Q: The target is a WYL domain-containing protein from Brevibacillus laterosporus.

Target sequence: MDWLINSEQNGKNLVPFVVELTRDGTRQAKSILDLVRVVEERCDGTGWIDTRIPRTEIPFYAELVWNLGMEAMAKEPQELISYVREKIKKMAEHYQ

Starting nanobody, numbered sequentially: EVQLVESGGGLVQAGGSLRLSCVASGITISGRPLAWYRQPPGNERDWVATIVKGLTLYADSVKGRFTVSRDNAKNTLYLQMNSLEPEDTATYYCWDYRLGIWGQGTLVTVSS

Here is the predicted structure of the unmutated complex.
């Protein structure tokens, strides 16, 4: 998994990507991220991601987390969390 | 041998449209996670759009203007680019997540 795990080939800064997943979130994320083998599953069917990603990939992973909605809770990196918070803020303003 | 070959780039005026193609050989693209990236002159390669099964995702800067799609019969990934802006000037690459390979790229230049 070259673009997720090791930036030496790309010369990119890696940052933590940490997400907690519900049972439904785990199933959905595995469907999308199965190729990278980053989704871990607990006995109760909930899951998590704890890996490193190139900083330049944050927009992609932020959109993925956004697509999972309430089934995912990103814990790191802060830049990704800020991206998601901005989308929530815009949606809340839309429905004022 | 697996290859991705981008085409369809060129010079276009702001507000114009282009459709890029990425023809795959050596793999069948159906259901595969694939993406478009772009590299503006002198800058890093940026994510543009991803398609995986029935899900499409877009960078905020291109939402509503760009559409990623695939034609399984032609083994081709497309990027329809509308309402082009000078900031869209870049070399565009397709990317296969499973193999970690890029195409050679196709240059898009948007003039003001």

A: Every structure and outcome here comes from prediction, not from measured binding.

Q: What does p.Pro33Ala/p.Arg98Gly/p.Leu99Ile do to the binder?

A: It is predicted to be neutral, so the starting sequence remains the working design. Pro33 in CDR1 and Arg98 in CDR3 both rest against target Leu35, which their smaller replacements only graze. Position 99 has no steady contact either way. The pose shifts, and binder Tyr97 leaves target Trp3, apparently at little net cost.

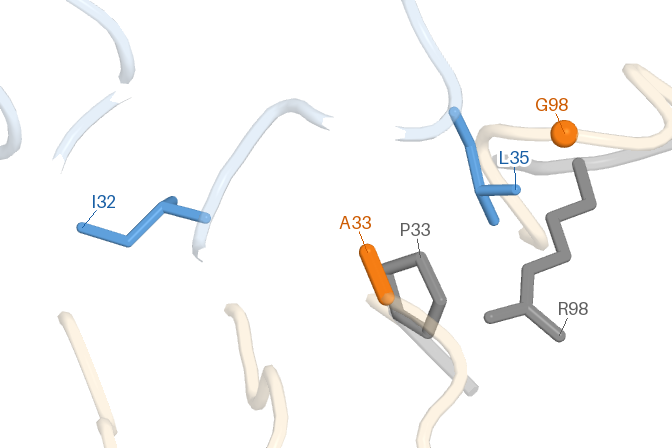
The swaps p.Arg98Gly/p.Pro33Ala beside target Ile32 and Leu35, with old side chains gray, new ones orange and target residues blue. Dashes in these pictures mark polar contacts in a single prediction; a bond that most other predictions lack is treated as absent in the text.

Q: How about p.Pro33Asp/p.Leu55Phe?

A: Predicted binding is far weaker. Originally, Pro33 meets target Leu35, and Leu55 in CDR2 meets target Ile32 and Asn67. The variant has no reliable pose. A carboxylate beside a hydrophobic leucine may be costly, but its effect cannot be separated from the phenylalanine's.

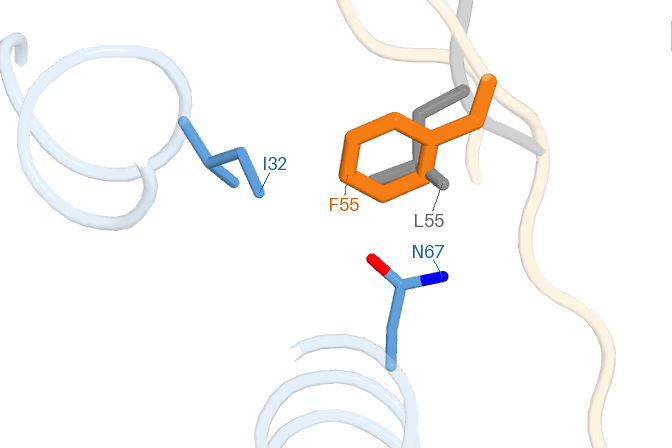
The swap p.Leu55Phe, laid onto the earlier pose, with target Ile32 and Asn67.

Q: And p.Val52Tyr/p.Tyr97Ile?

A: That is a large predicted loss. It enlarges the CDR2 valine lying against target Ile32 and removes the CDR3 ring lying against target Trp3 and Phe60. Crowding and lost aromatic packing are both plausible, though the variant cannot be placed with confidence.

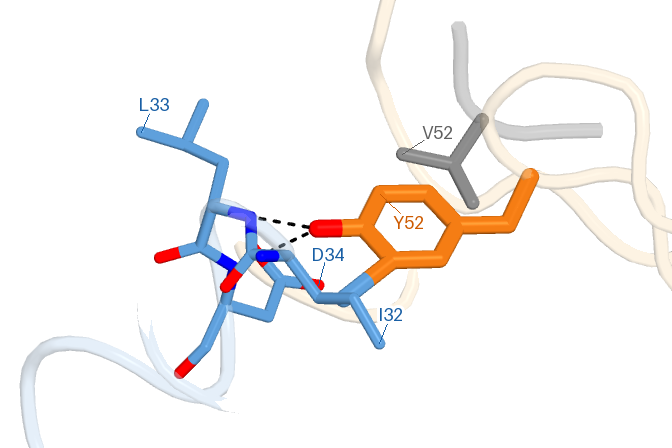
The swap p.Val52Tyr with target Ile32, Leu33 and Asp34.

Q: What happens with p.Gly54Ser/p.Arg98Gly/p.Gly100Arg?

A: It is predicted to be beneficial and becomes the working design. Where Gly100 has no steady partner, Arg100 forms a salt bridge with target Glu57, lies against Pro54 and hydrogen-bonds to the Arg52 backbone. On the binder, Ser54 stays out of steady contact, and Gly98 gives up packing with target Leu35. As the pose shifts, framework Tyr37 moves from target Glu57 to Thr56. The new arginine is the likeliest contributor, although this variant does not isolate it.

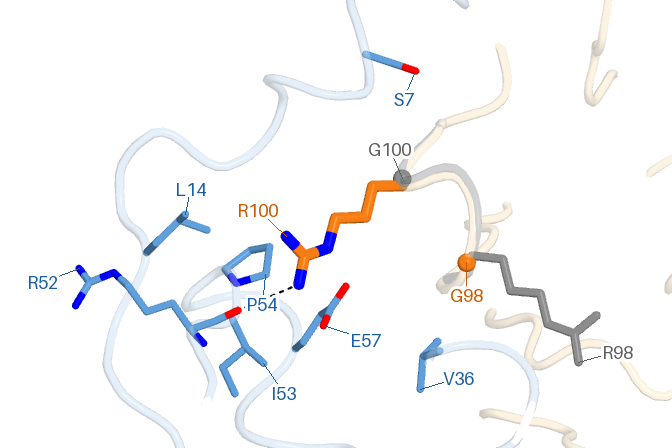
The swaps p.Gly100Arg/p.Arg98Gly, with the old binder laid onto the new pose, near target Val36, Arg52, Pro54 and Glu57.

Q: What about p.Arg100His alone?

A: This is a poorer predicted binder, so Arg100 stays. Histidine only brushes target Glu57, losing the salt bridge, the backbone hydrogen bond and the packing. Being shorter and mostly uncharged, it probably lacks both the reach and the charge this site rewards.

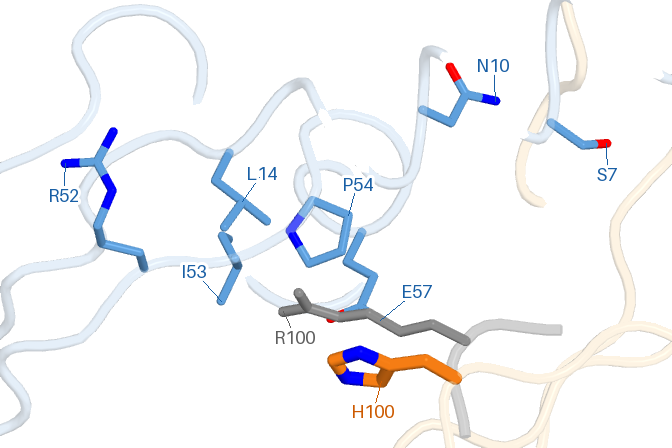
The swap p.Arg100His with target Arg52, Pro54 and Glu57.

Q: And next door, p.Ile101Phe?

A: Predicted binding is about the same, and the swap is not kept. Neither side chain steadily contacts the target. Binder Arg100 loses its hydrogen bond to target Arg52, which suggests that this bond alone is not decisive.

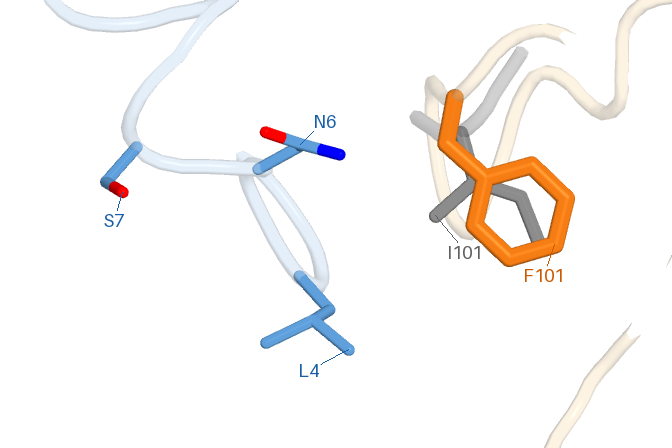
The swap p.Ile101Phe with target Leu4, Asn6 and Ser7.

Q: How does p.Leu57Tyr/p.Leu99Tyr fare?

A: It is predicted to destabilize the complex greatly, and no trustworthy pose emerges. Leu57 in CDR2 nestles against Phe60, Glu63 and Leu64 on a target helix, whereas binder Leu99 has no steady partner. A ring too bulky for position 57 is therefore the natural suspect, but an unconfirmed one.

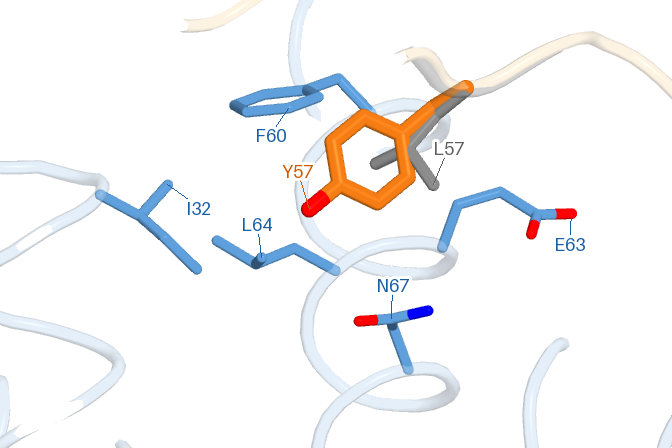
The swap p.Leu57Tyr, laid onto the earlier pose, with target Phe60, Glu63 and Leu64.

Q: What comes of p.Thr50Met/p.Val52Thr?

A: A large predicted loss. Met50 keeps threonine's contact with target Phe60 and also reaches Ile32, but binder Thr52 barely meets that isoleucine. The pose shifts, binder Tyr37 returns to target Glu57, and binder Lys53 loses a salt bridge with target Asp34. Replacing a valine methyl with a hydroxyl may suit this hydrophobic spot poorly, or the long methionine may displace the loop.

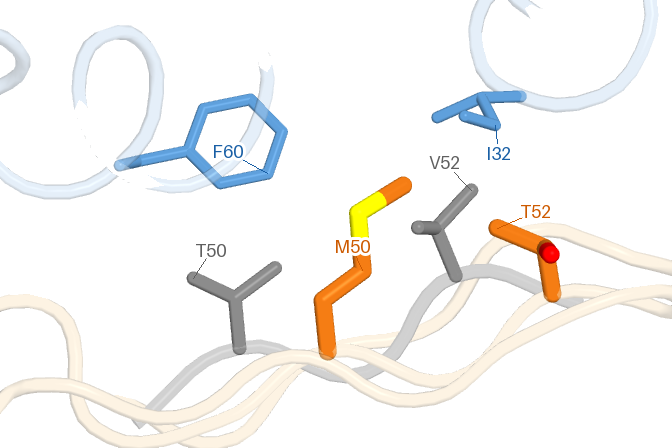
The swaps p.Thr50Met/p.Val52Thr with target Ile32 and Phe60.

Q: And p.Val52Ile by itself?

A: Predicted binding is weaker. Isoleucine retains target Ile32 and adds Phe60, but the pose moves. Binder Lys53 gains a hydrogen bond to the target's Ser31 backbone, while binder Tyr37 and Arg100 lose theirs to target Thr56 and Arg52. Even one extra carbon seems to disturb the wider fit.

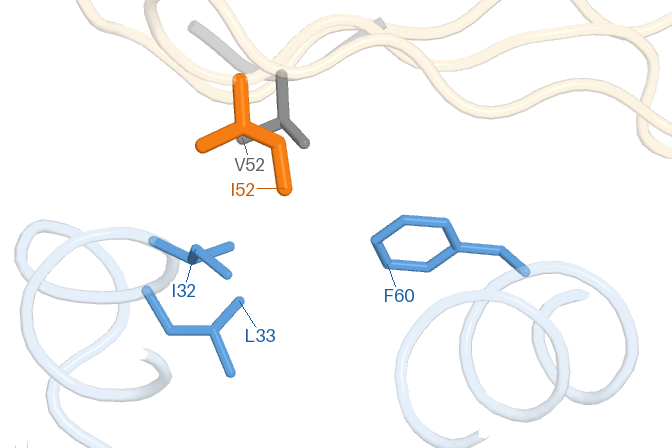
The swap p.Val52Ile with target Ile32, Leu33 and Phe60.

Q: What about the combination p.Pro33Ala/p.Val52Ile/p.Leu99Ile?

A: It is predicted to be deleterious. Ala33, like the proline, only skims target Leu35, and binder position 99 remains unengaged. Ile52 again reaches target Phe60, with the same hydrogen bond gained at binder Lys53 and lost at Arg100. The accompanying swaps do not appear to rescue it.

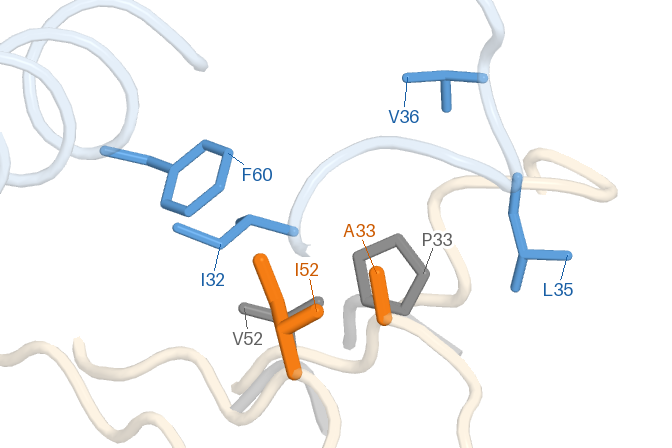
The swaps p.Val52Ile/p.Pro33Ala with target Ile32, Leu35, Val36 and Phe60.

Q: What does p.Pro33Leu do?

A: It gives a predicted gain and joins the working design. Proline only grazes target Leu35 and Val36, whereas leucine extends to pack against target Phe60. The pose adjusts, so binder Lys53 hydrogen-bonds to target Ser31 while binder Tyr37 leaves target Thr56. A longer aliphatic side chain probably fills hydrophobic space that proline and alanine leave open.

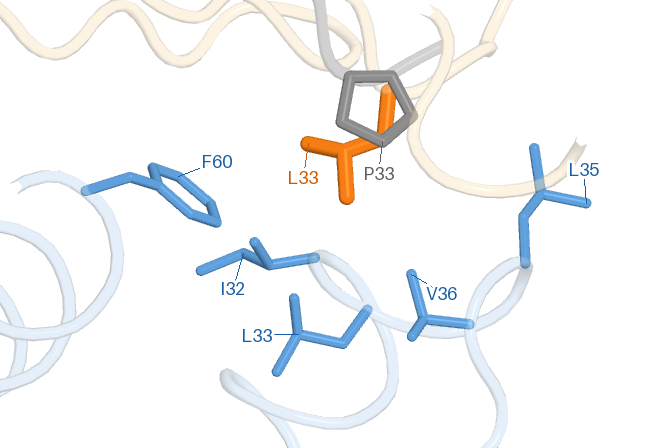
The swap p.Pro33Leu with target Leu35, Val36 and Phe60.

Q: And p.Leu57Gln/p.Trp95Asn?

A: That variant is a far poorer predicted binder, with a different pose altogether. Leu57's packing against target Phe60, Leu64 and Asn67 gives way to a glutamine hydrogen bond with target Lys75. In CDR3, Asn95 loses tryptophan's light contact with target Glu57. Both swaps trade hydrophobic bulk for an amide, which may leave the earlier pose unanchored.

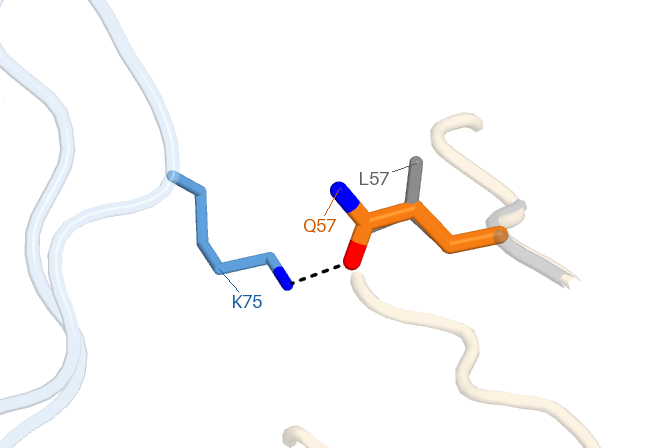
The swap p.Leu57Gln, with the old binder laid onto the new pose, beside target Lys75.

Q: How about p.Val52Phe?

A: Predicted binding is much weaker, with no dependable pose. Valine fits against target Ile32, and a phenyl ring presumably needs more room than is available. This single swap agrees with the isoleucine result in pointing to a size limit.

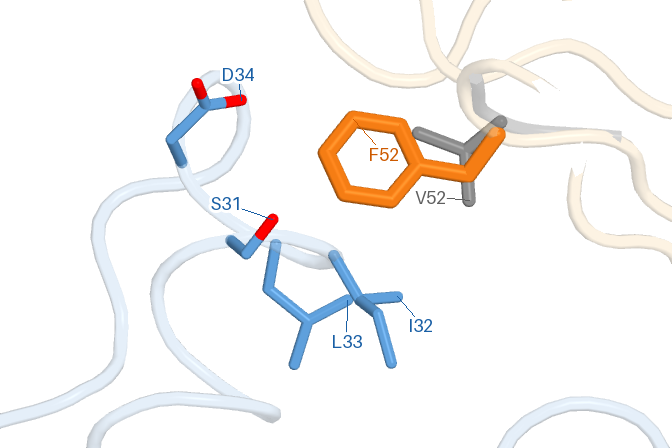
The swap p.Val52Phe, laid onto the earlier pose, with target Ser31, Ile32 and Asp34.

Q: What follows from p.Leu33Tyr/p.Leu57Ile/p.Tyr97Trp?

A: It is predicted to be strongly deleterious. All three original side chains touch target Phe60, so reshaping them together may spoil the fit around that ring. The pose is too uncertain to assign blame.

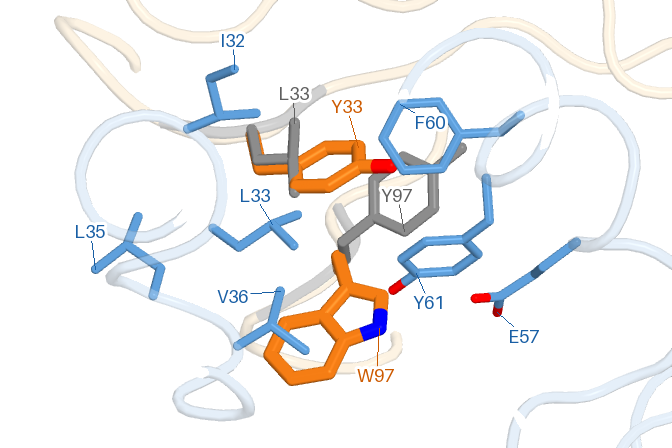
The swaps p.Tyr97Trp/p.Leu33Tyr, laid onto the earlier pose, with target Val36, Glu57 and Phe60.

Q: And from p.Tyr97Trp/p.Gly98Arg/p.Arg100Gly?

A: Another large predicted loss, again without a credible pose. Removing Arg100 eliminates its salt bridge to target Glu57, and an arginine at binder position 98, near target Leu35, does not make up the difference. Tryptophan may also be too large where Tyr97 meets target Glu57 and Phe60.

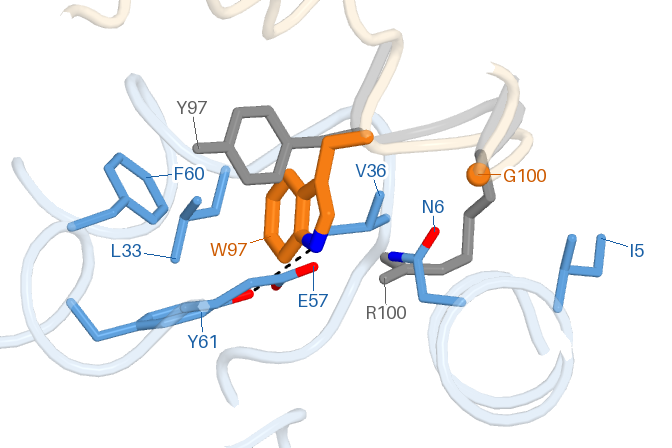
The swaps p.Tyr97Trp/p.Arg100Gly with target Glu57, Phe60 and Tyr61.

Q: What about p.Leu55Phe/p.Tyr97Val?

A: The pair is predicted to destabilize the complex severely. Phe55 keeps target Ile32 and adds Leu64 and Asn67, but binder Val97 loses target Phe60 and only brushes nearby residues. Binder Arg100 also loses its salt bridge, and Lys53 its bonds to target Ser31. Valine may be too short to replace the ring, though neither swap is isolated.

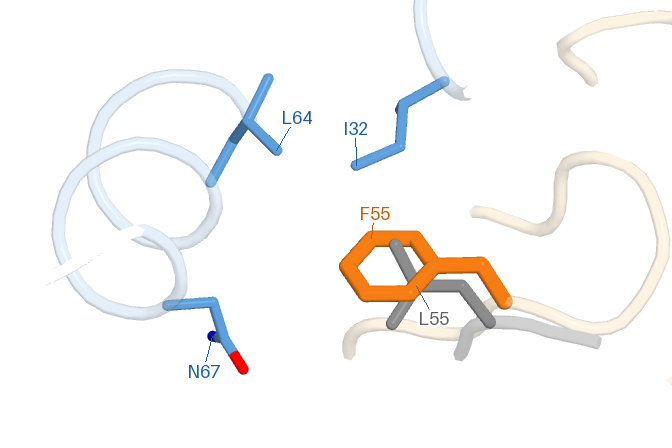
The swap p.Leu55Phe with target Ile32, Leu64 and Asn67.

Q: How does p.Thr50Trp/p.Val52Tyr fare?

A: It is a much poorer predicted binder, with no settled placement. Two compact side chains, facing target Phe60 and Ile32 respectively, become large aromatics. Overcrowding is a reasonable inference, consistent with the other enlargements at position 52.

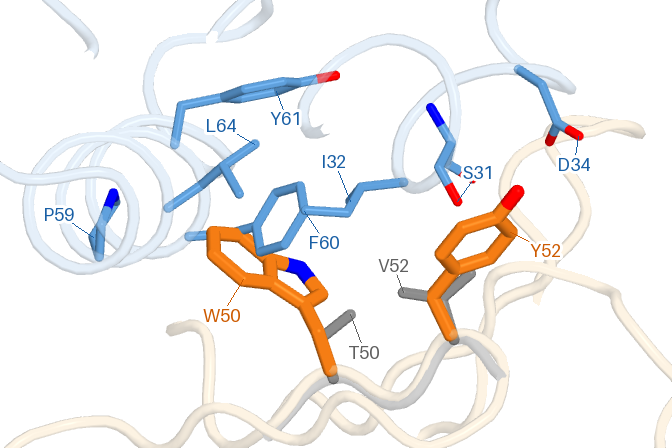
The swaps p.Thr50Trp/p.Val52Tyr, laid onto the earlier pose, with target Ile32, Pro59 and Phe60.

Q: And p.Trp95Tyr/p.Tyr97Phe?

A: Predicted binding is stronger, and both swaps enter the working design. Where tryptophan hardly reaches target Glu57, Tyr95 packs against it and forms a hydrogen bond, a good use for a phenolic hydroxyl. Phe97 keeps target Glu57 and Phe60 and adds Tyr61, perhaps seating better without a hydroxyl. Binder Leu33 also gains target Val36, and binder Tyr37 regains target Thr56. Either swap, or both, could be responsible.

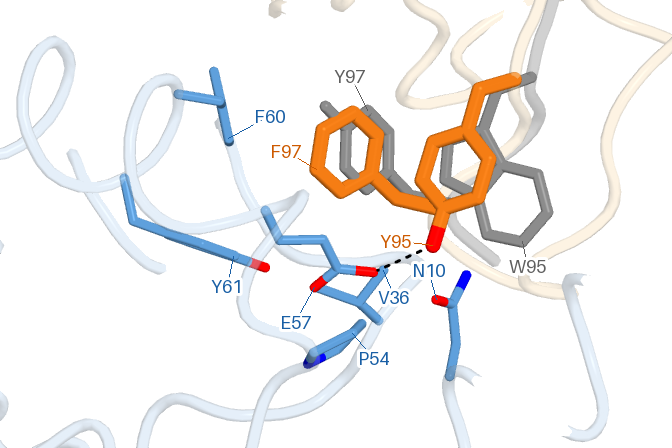
The swaps p.Tyr97Phe/p.Trp95Tyr with target Glu57, Phe60 and Tyr61.

Q: What does p.Arg32Leu/p.Leu33Tyr/p.Lys53Tyr do?

A: It brings a predicted loss and is not kept. Tyr33 hydrogen-bonds to the target backbone at Ile32, Asp34 and Leu35 but gives up target Phe60. Binder Leu32 has less contact with target Leu35 than arginine does, and binder Tyr53 replaces the salt bridge to target Asp34 with a hydrogen bond and packing. The new bonds may not repay the lost charge pairing and hydrophobic contact.

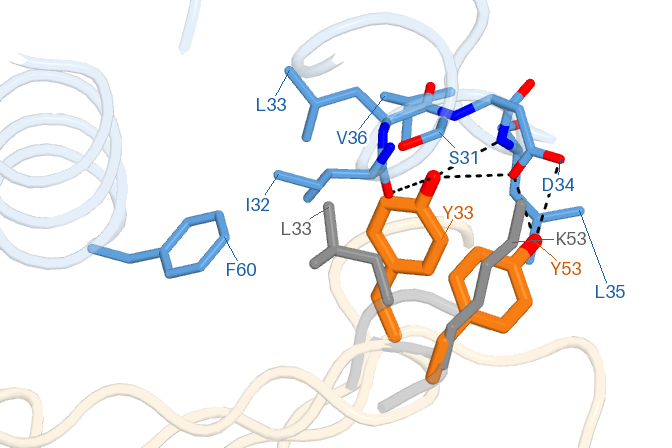
The swaps p.Leu33Tyr/p.Lys53Tyr with target Ile32, Asp34, Leu35 and Phe60.

Q: Which design is best overall?

A: The one carrying p.Pro33Leu/p.Gly54Ser/p.Trp95Tyr/p.Tyr97Phe/p.Arg98Gly/p.Gly100Arg. It is a far better predicted binder than the start, with a confidently modelled interface.

Final sequence: EVQLVESGGGLVQAGGSLRLSCVASGITISGRLLAWYRQPPGNERDWVATIVKSLTLYADSVKGRFTVSRDNAKNTLYLQMNSLEPEDTATYYCYDFGLRIWGQGTLVTVSS

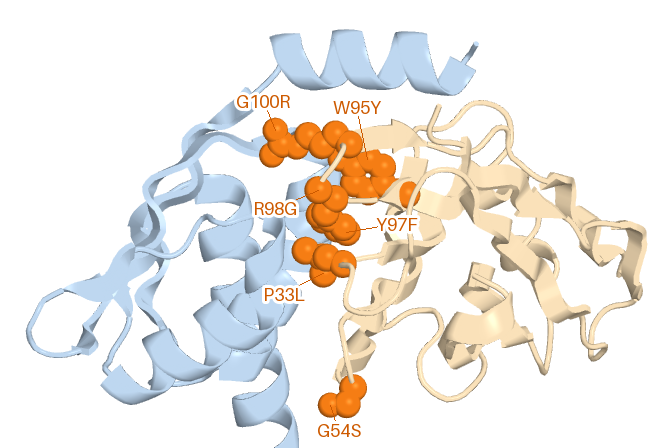
The whole final complex, with the target pale blue, the binder pale orange and side chains that differ from the start as orange spheres.

Q: So what does this target want from a binder?

A: The predictions favor closely fitted, largely hydrophobic packing around target Phe60 and Ile32. On the binder, that means leucine at 33 and 57, a phenyl-sized ring at 97, compact Thr50 and Val52, and support from Trp47 and Leu55.

Around that patch, they favor partners for the target's acidic residues. Binder Arg100 supplies a long, positive side chain and Tyr95 a hydrogen-bonding ring for target Glu57, while binder Lys53 pairs with target Asp34. Framework Tyr37 adds a hydrogen bond to the target's Thr56 backbone.

The clearest things to avoid are enlarging binder Val52 and replacing Arg100 with something shorter and less charged, since single swaps support both. Changing Leu57, enlarging Thr50, or putting an aliphatic residue or tryptophan at 97 also looks unfavorable, though only in combined swaps. Added contacts alone do not ensure a predicted gain, especially when they displace existing packing or salt bridges.